Biochemist: A tryptophan in a loop stands out at this site on the target, a HIT domain-containing protein from a Candidatus Bathyarchaeota archaeon.

The target sequence is MKALNCPLCELDLAEEKIYFEDNSFIVLRTRSLKGHKERIMIVWKQHDHTISYKAQERALDILSRIGRKVFGYTPKFVIMDSTFATINDHWHLVVSDLDPKSEDFDQILATRWIRVVDNTLAVESEARNVQVG

The starting minibinder, 93 residues long, is SIRRLIREAERLAREFMRVAQRYVRRTHNTRDLRRIRRLVRRFQRVLRDLRRLVARVARRGGGDPEVQEDAEAVLRHFARRAAEFRAWLRRRQ

Structure prediction before any mutation:
Amino acid sequence: MKALNCPLCELDLAEEKIYFEDNSFIVLRTRSLKGHKERIMIVWKQHDHTISYKAQERALDILSRIGRKVFGYTPKFVIMDSTFATINDHWHLVVSDLDPKSEDFDQILATRWIRVVDNTLAVESEARNVQVG
Amino acid sequence: SIRRLIREAERLAREFMRVAQRYVRRTHNTRDLRRIRRLVRRFQRVLRDLRRLVARVARRGGGDPEVQEDAEAVLRHFARRAAEFRAWLRRRQ
Repeated sequence: MKALNCPLCELDLAEEKIYFEDNSFIVLRTRSLKGHKERIMIVWKQHDHTISYKAQERALDILSRIGRKVFGYTPKFVIMDSTFATINDHWHLVVSDLDPKSEDFDQILATRWIRVVDNTLAVESEARNVQVG
Repeated sequence: SIRRLIREAERLAREFMRVAQRYVRRTHNTRDLRRIRRLVRRFQRVLRDLRRLVARVARRGGGDPEVQEDAEAVLRHFARRAAEFRAWLRRRQ
């Protein structure tokens, strides 16, 4: 189901770098904010403001795998809910690098967040596959 | 009921985030930090109650497997939330 004037229903996929797509989700690069090198988001393909916890779990798994590739330059990245986004009626998650030197580090972690992902060396985490998803 | 416990867990998570954000933005009020600690303890109690109820339903030996899997996904979700809230507190010892 699509809604009129919802930018997430009307994504311009011709201009976007797409990292993953299936029947339920699209993962694409989105605009980076000042001080951040990369930012990606996962978007639910229907115009729904909530999705099942099972679907949310799958979205987190997808983002964790893709985030490990995209954010290979940083030891940590964060999966955030859309609390600070202007779009709150179409379910999506945003993933950004996490700069521990930033003065907003604690503020980012005090907002509505879902997961901080440890992206340290694969040797240290490979045996456990850090249960991010 | 399971649905009631889910709604309570969601409410507590929202209140945790609201109070934590206030704590960071203001003078780091010890009253807010005490409230945050109480919220985490209450959240953990709700999660324990939810686990017990889900386990009781599973022991009846006949629940719809899809319903059981959905309930377990909910438990995994709130367990992750609880771990994140505890980590937040540890950074502010």

How do the two meet?

Structural biologist: The structures and binding effects we are discussing may be plausible, but all are computed rather than measured. The binder uses its first and third helices. Its Glu84 and Trp88 lie against that tryptophan, target Trp113. At a second patch, target Tyr53 touches binder Val74 and His77 and hydrogen-bonds to Glu10. Binder Arg76 and Arg80 both form salt bridges with target Glu57.

Biochemist: What does the first trial, Arg80Trp/Glu84Gln, do?

Structural biologist: It is superior to the start by the score and becomes the parent, the design we build on. In helix 3, Arg80 pairs with target Glu57 and touches Leu60, but sits near the positive Arg115. Tryptophan instead rests against that target arginine. Gln84 keeps the contact with target Trp113 and hydrogen-bonds to the backbone of Ile114, while binder Ala20 also reaches Trp113. Reduced repulsion and the new bond could both help, but this trial cannot separate them.

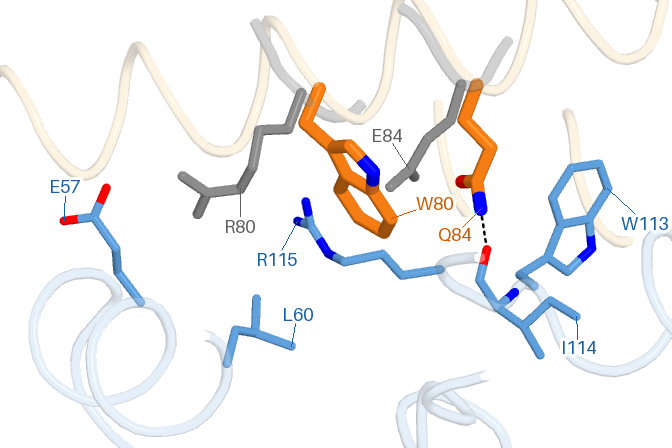
Arg80Trp/Glu84Gln, with old side chains in gray, new ones in orange, and target Glu57, Leu60, Trp113, Ile114 and Arg115 in blue. Throughout, dashed lines are the polar contacts of just the one model drawn; the text goes by what most predictions agree on, which may be fewer bonds.

Biochemist: How does Gln84Met/Phe85Gln compare?

Structural biologist: By the score, it is far inferior. Both parent residues touch target Trp113, and the variant has no reliable placement. Methionine cannot make glutamine's bond to target Ile114, and position 85 loses an aromatic ring; either may matter.

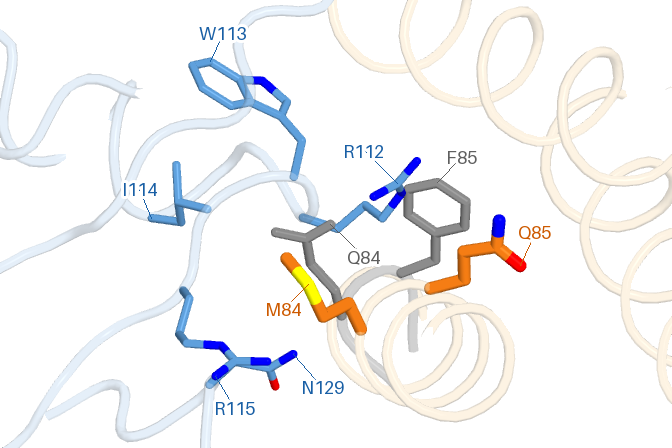
Gln84Met/Phe85Gln beside target Trp113, Ile114 and Arg115.

Biochemist: And Arg92Lys, near the end of helix 3?

Structural biologist: That replacement is inferior by the score. Arginine has no persistent partner, whereas lysine forms a salt bridge with target Asp106. However, binder Phe16, Met17 and Ala20 all lose touch with target Trp113, which may outweigh a peripheral charge pair.

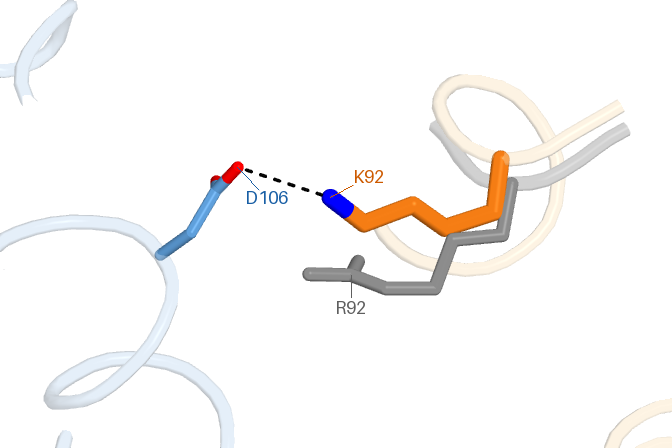
Arg92Lys with target Asp106.

Biochemist: What about Phe16Lys/Ala73Glu?

Structural biologist: The pair is far inferior by the score, and its binding arrangement is uncertain. In the parent, Phe16 in helix 1 meets target Trp113, and Ala73 in helix 3 fits against target Tyr53 and Lys54. Both nonpolar contacts receive a charge, which plausibly disrupts one or both.

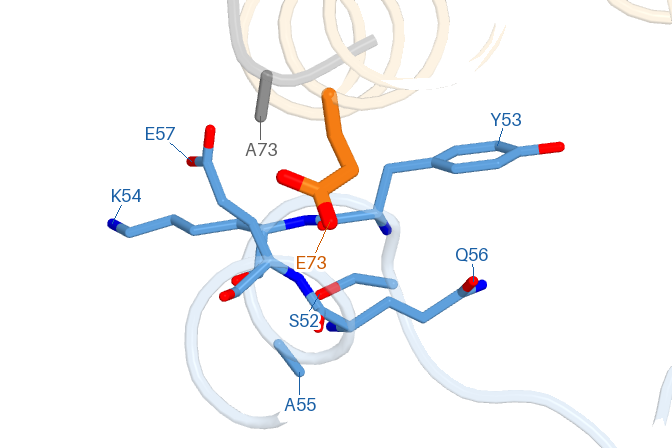
Ala73Glu, overlaid on the parent's pose, near target Tyr53, Lys54 and Glu57.

Biochemist: Where does Arg76Tyr/Trp80Tyr stand?

Structural biologist: It is far inferior to the parent by the score. No dependable complex emerges, so I can only infer why. Tyrosine cannot reproduce the salt bridge from Arg76 to target Glu57, and it offers target Arg115 a smaller face than Trp80 does.

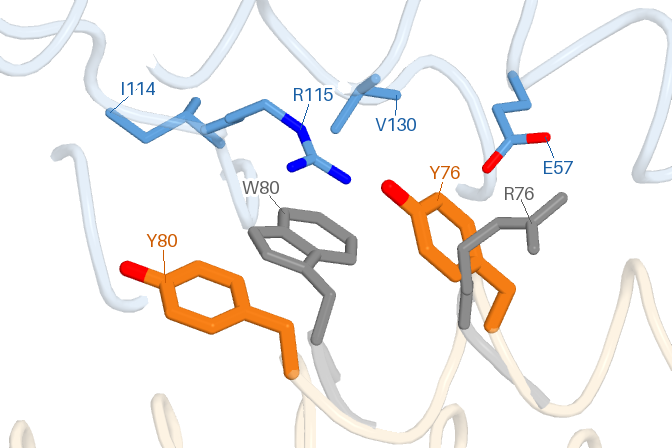
Arg76Tyr/Trp80Tyr, overlaid on the parent's pose, with target Glu57 and Arg115.

Biochemist: What happens with Glu10Phe in helix 1?

Structural biologist: The result is far inferior by the score. Glu10 hydrogen-bonds to target Tyr53, while the phenylalanine variant cannot be placed with confidence. A ring beside a tyrosine may sound attractive, but this position seems to need a polar partner for it.

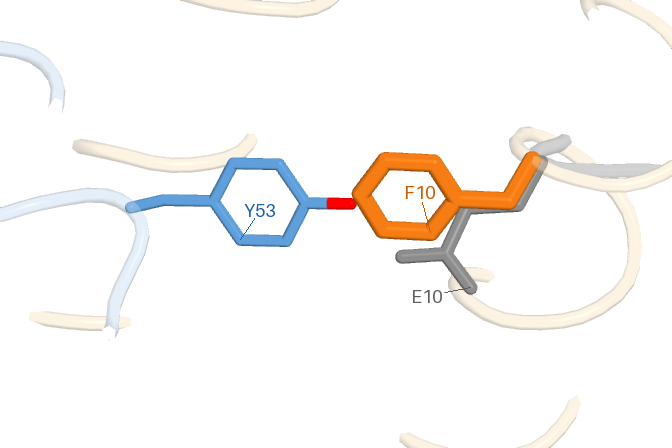
Glu10Phe, overlaid on the parent's pose, beside target Tyr53.

Biochemist: And Gln84Gly?

Structural biologist: Glycine is inferior by the score. It only grazes target Trp113 and loses the bond to the Ile114 backbone. Binder Met17 gains target Thr111, but Phe16 and Ala20 leave Trp113. The missing side chain is a likely cause, and glycine may also loosen the helix.

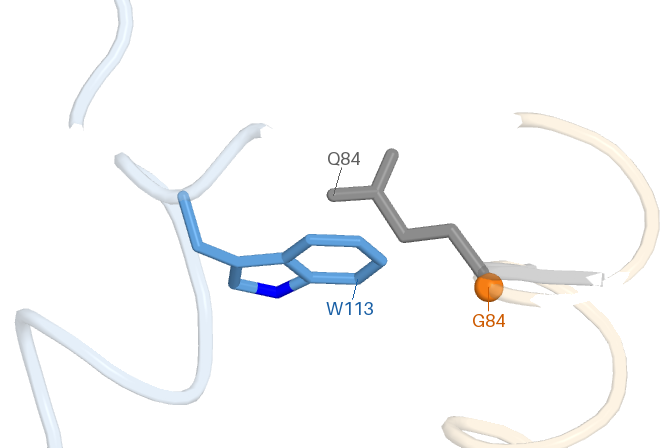
Gln84Gly near target Trp113, with the parent overlaid on the new pose.

Biochemist: Phe78Tyr adds a hydroxyl in helix 3. What follows?

Structural biologist: A design far inferior by the score. Phe78 lies against target Tyr53, and with tyrosine there is no trustworthy arrangement to inspect. Perhaps the hydroxyl lacks room or a hydrogen-bond partner.

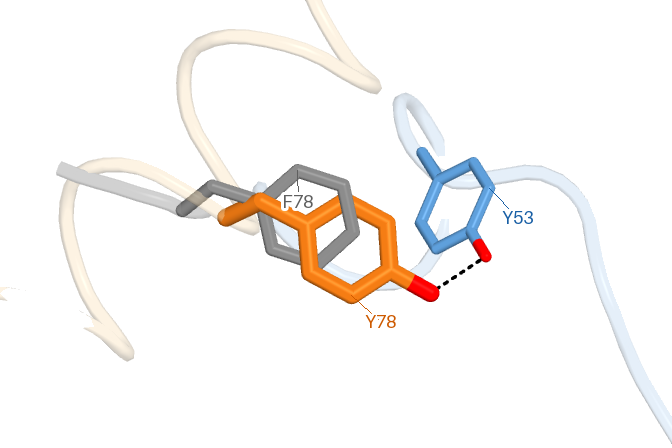
Phe78Tyr next to target Tyr53.

Biochemist: How does Met17Leu/Arg76Asn fare?

Structural biologist: It comes out far inferior by the score, with its position unresolved. In the parent, Met17 reaches from helix 1 to target Phe84 and Trp113, and branched leucine may fit those rings less well. Asparagine also removes the charge that pairs with target Glu57, so the blame cannot be assigned.

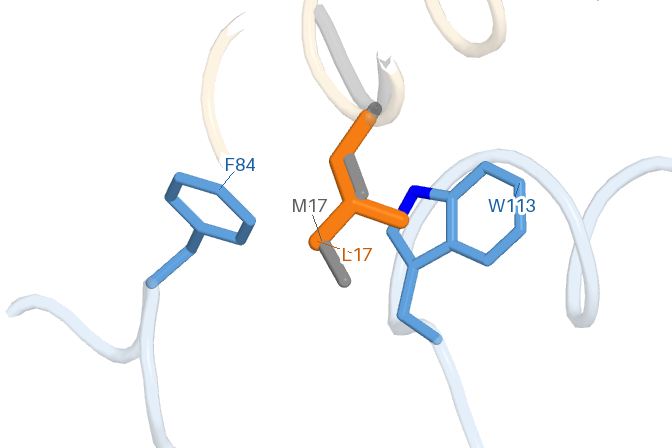
Met17Leu, overlaid on the parent's pose, with target Phe84 and Trp113.

Biochemist: What of Arg25Glu/Gln84Leu?

Structural biologist: By the score, this trial is far inferior, and it yields no convincing complex. Arg25 has no consistent target contact in the parent, though reversing its charge could still matter. Leucine lacks the amide that links Gln84 to the backbone of target Ile114.

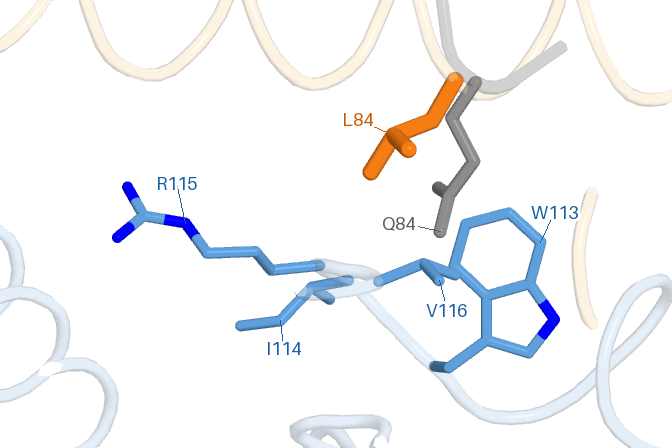
Gln84Leu near target Trp113, Ile114 and Arg115.

Biochemist: And Met17Trp/Trp80Pro?

Structural biologist: That variant is far inferior by the score, with no clear docking position. Tryptophan may crowd target Phe84 and Trp113 where methionine fits. Proline removes the ring lying on target Arg115 and probably distorts helix 3.

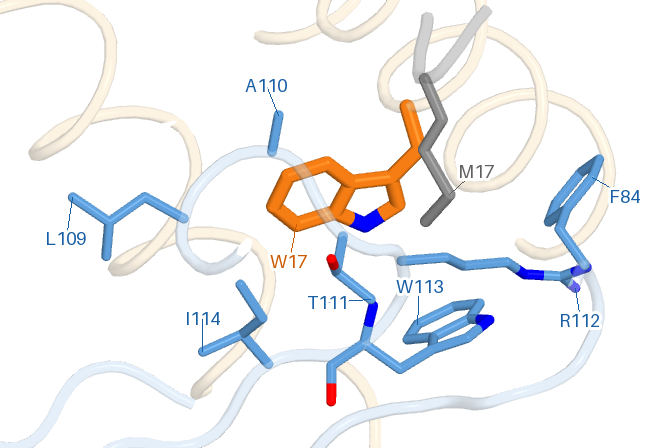
Met17Trp among target Phe84, Thr111 and Trp113.

Biochemist: What does Val74Ala give?

Structural biologist: It is superior by the score and becomes the parent. Alanine still touches target Tyr53, and binder Ile6 now joins it. Binder Asp70 also meets target Ser52 and hydrogen-bonds to the Tyr53 backbone. The smaller side chain may let helix 3 settle closer here, although binder Phe16, Ala20 and Trp88 lose contact with target Trp113.

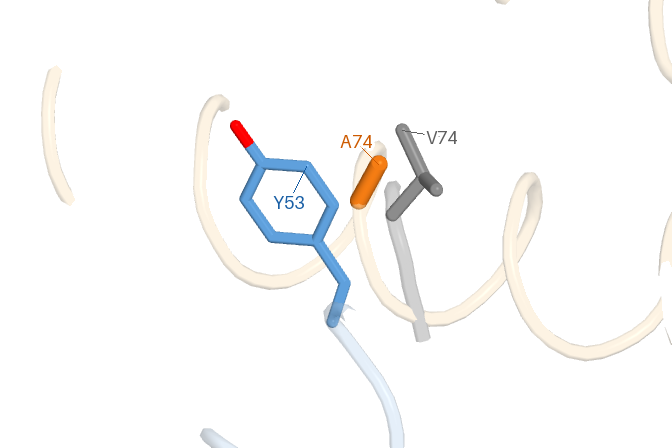
Val74Ala beside target Tyr53.

Biochemist: How about Arg92Asn?

Structural biologist: Asparagine is superior by the score, so it is carried forward in the parent. Neither residue holds a lasting target contact. The binder shifts, bringing its Glu10 against target Tyr53, Phe16 against Trp113 and Met17 against Thr83. The contacts do not explain how position 92 causes this.

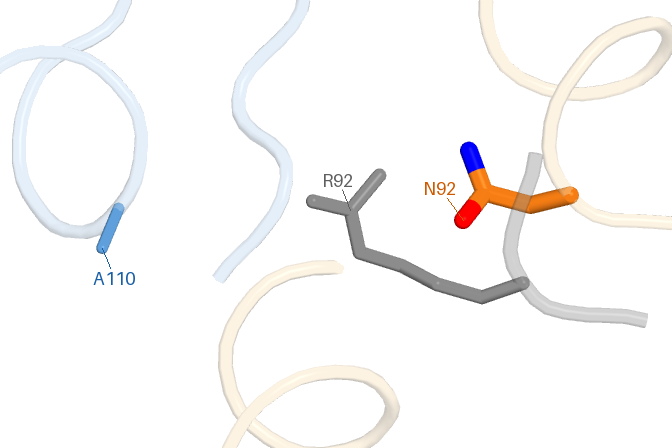
Arg92Asn with target Ala110.

Biochemist: What is the effect of Trp80Arg on this parent?

Structural biologist: It is inferior by the score. The contact between tryptophan and target Arg115 gives way to two neighboring positive charges. The binder moves, and its Trp88 gains a hydrogen bond to the backbone of target Ala110. This isolates position 80 and suggests that an aromatic face suits Arg115 better than a like charge.

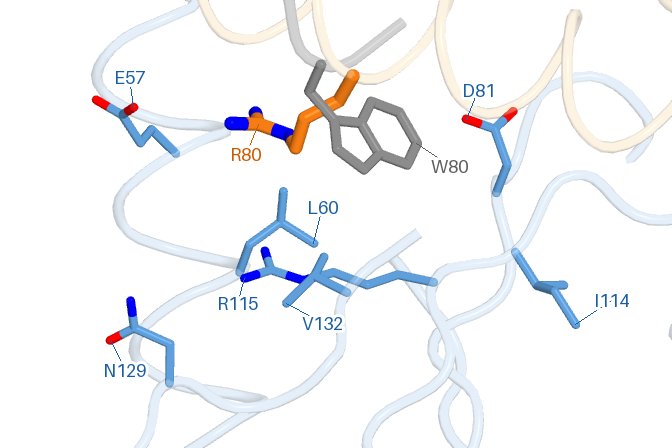
Trp80Arg with target Glu57, Leu60, Asp81 and Arg115.

Biochemist: And Asp70Trp?

Structural biologist: By the score, it is far inferior. Asp70 nestles against target Ser52 and Tyr53 and hydrogen-bonds to the backbone of Tyr53 and Lys54; tryptophan merely brushes Tyr53. The shifted binder gains contacts with target Leu109, Ala110 and Thr111, but these apparently cannot replace a small acceptor at the start of a target helix.

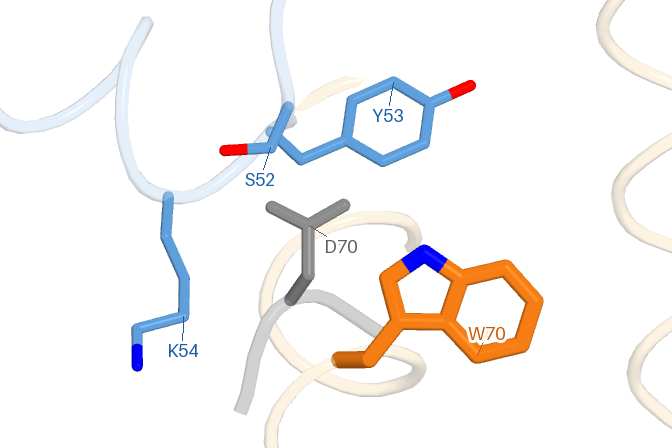
Asp70Trp beside target Ser52, Tyr53 and Lys54.

Biochemist: Where does Phe16Leu/Arg81His land?

Structural biologist: It is far inferior to the parent by the score. Leu16 loses phenylalanine's contact with target Trp113, while His81 touches that ring in place of arginine's salt bridge to target Asp81. Helix 1 repositions, gaining some contacts and losing others, including Met17 with target Thr83. Either replacement could be responsible.

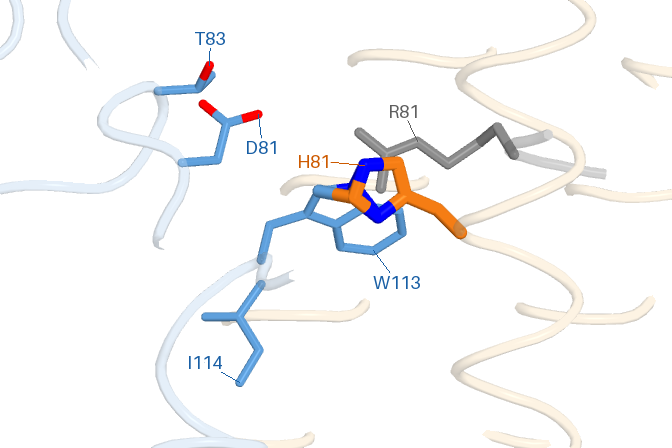
Arg81His with target Asp81, Thr83, Trp113 and Ile114.

Biochemist: What about Val24Ala in helix 1?

Structural biologist: The two designs are about level by the score, and the parent stays. Valine has no regular partner in this parent, and alanine only skims target Ala110, so the position seems to contribute little.

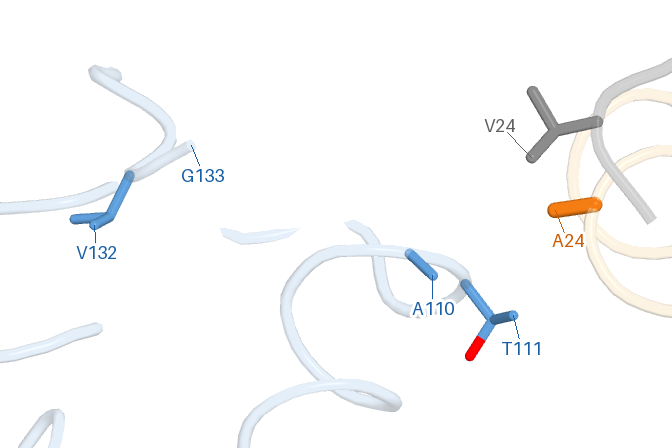
Val24Ala near target Ala110 and Thr111.

Biochemist: How does Gln84Phe do?

Structural biologist: Phenylalanine is inferior by the score. It still touches target Trp113 but cannot hydrogen-bond to Ile114. As the binder shifts, its Trp80 gains both residues, while Phe16 and Ala20 lose Trp113. Together with glycine, this suggests that glutamine's bond matters more than bulk.

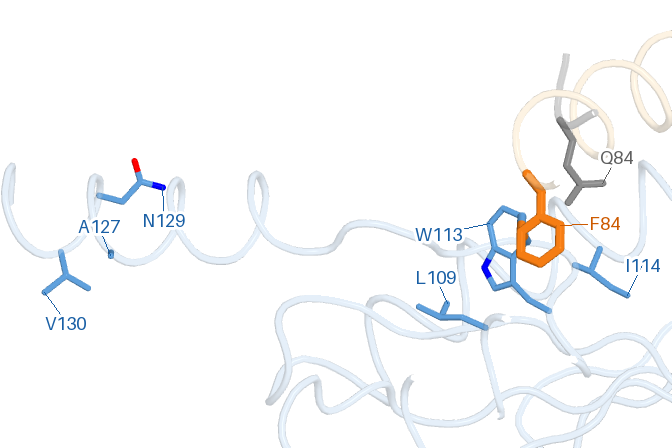
Gln84Phe near target Leu109, Trp113 and Ile114.

Biochemist: And Phe85Leu?

Structural biologist: That replacement is inferior by the score. Both side chains touch target Trp113, though the binder shifts. The contacts alone do not explain the difference; a flat ring may simply fit the tryptophan better.

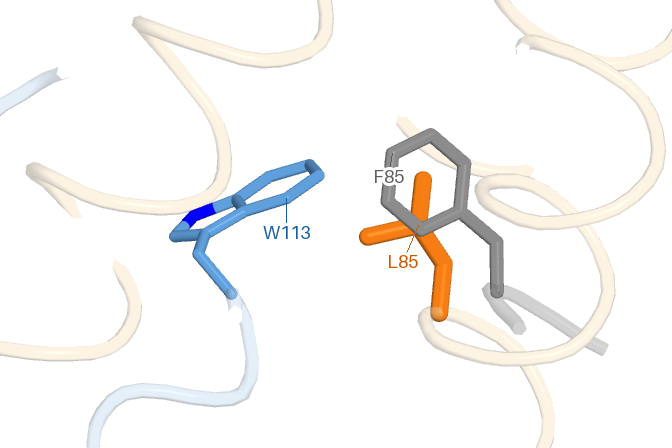
Phe85Leu beside target Trp113.

Biochemist: Which design ranks highest overall?

Structural biologist: The one carrying Val74Ala/Arg80Trp/Glu84Gln/Arg92Asn. It is far superior to the start by the score, and its interface is predicted with confidence.

Its sequence is SIRRLIREAERLAREFMRVAQRYVRRTHNTRDLRRIRRLVRRFQRVLRDLRRLVARVARRGGGDPEVQEDAEAALRHFAWRAAQFRAWLRRNQ

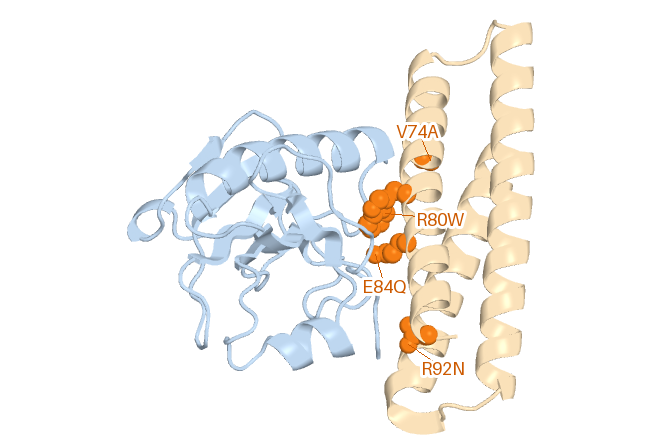
The whole final complex, with the target in pale blue, the binder in pale orange and side chains that differ from the start as orange spheres.

Biochemist: So what does this target want from a binder?

Structural biologist: The predictions favor enclosing two target rings, with hydrogen bonds alongside. Around target Tyr53, they favor a small alanine at binder position 74, phenylalanine at 78, glutamate at 10 and a backbone-binding aspartate at 70. Around target Trp113, they favor phenylalanine at 85 and glutamine at 84, which reaches the Ile114 backbone. Facing target Arg115, tryptophan at 80 is preferred to arginine, and away from the contacts, asparagine is preferred at 92.

Binder Phe16, Met17 and Ala73 also look worth keeping, as do the salt bridges from Arg76 and Arg81, though that evidence comes from paired replacements. The predictions disfavor added bulk at 70 or 74, a hydroxyl at 78, and trading the hydrogen bonds at 10, 70 or 84 for hydrophobic surface.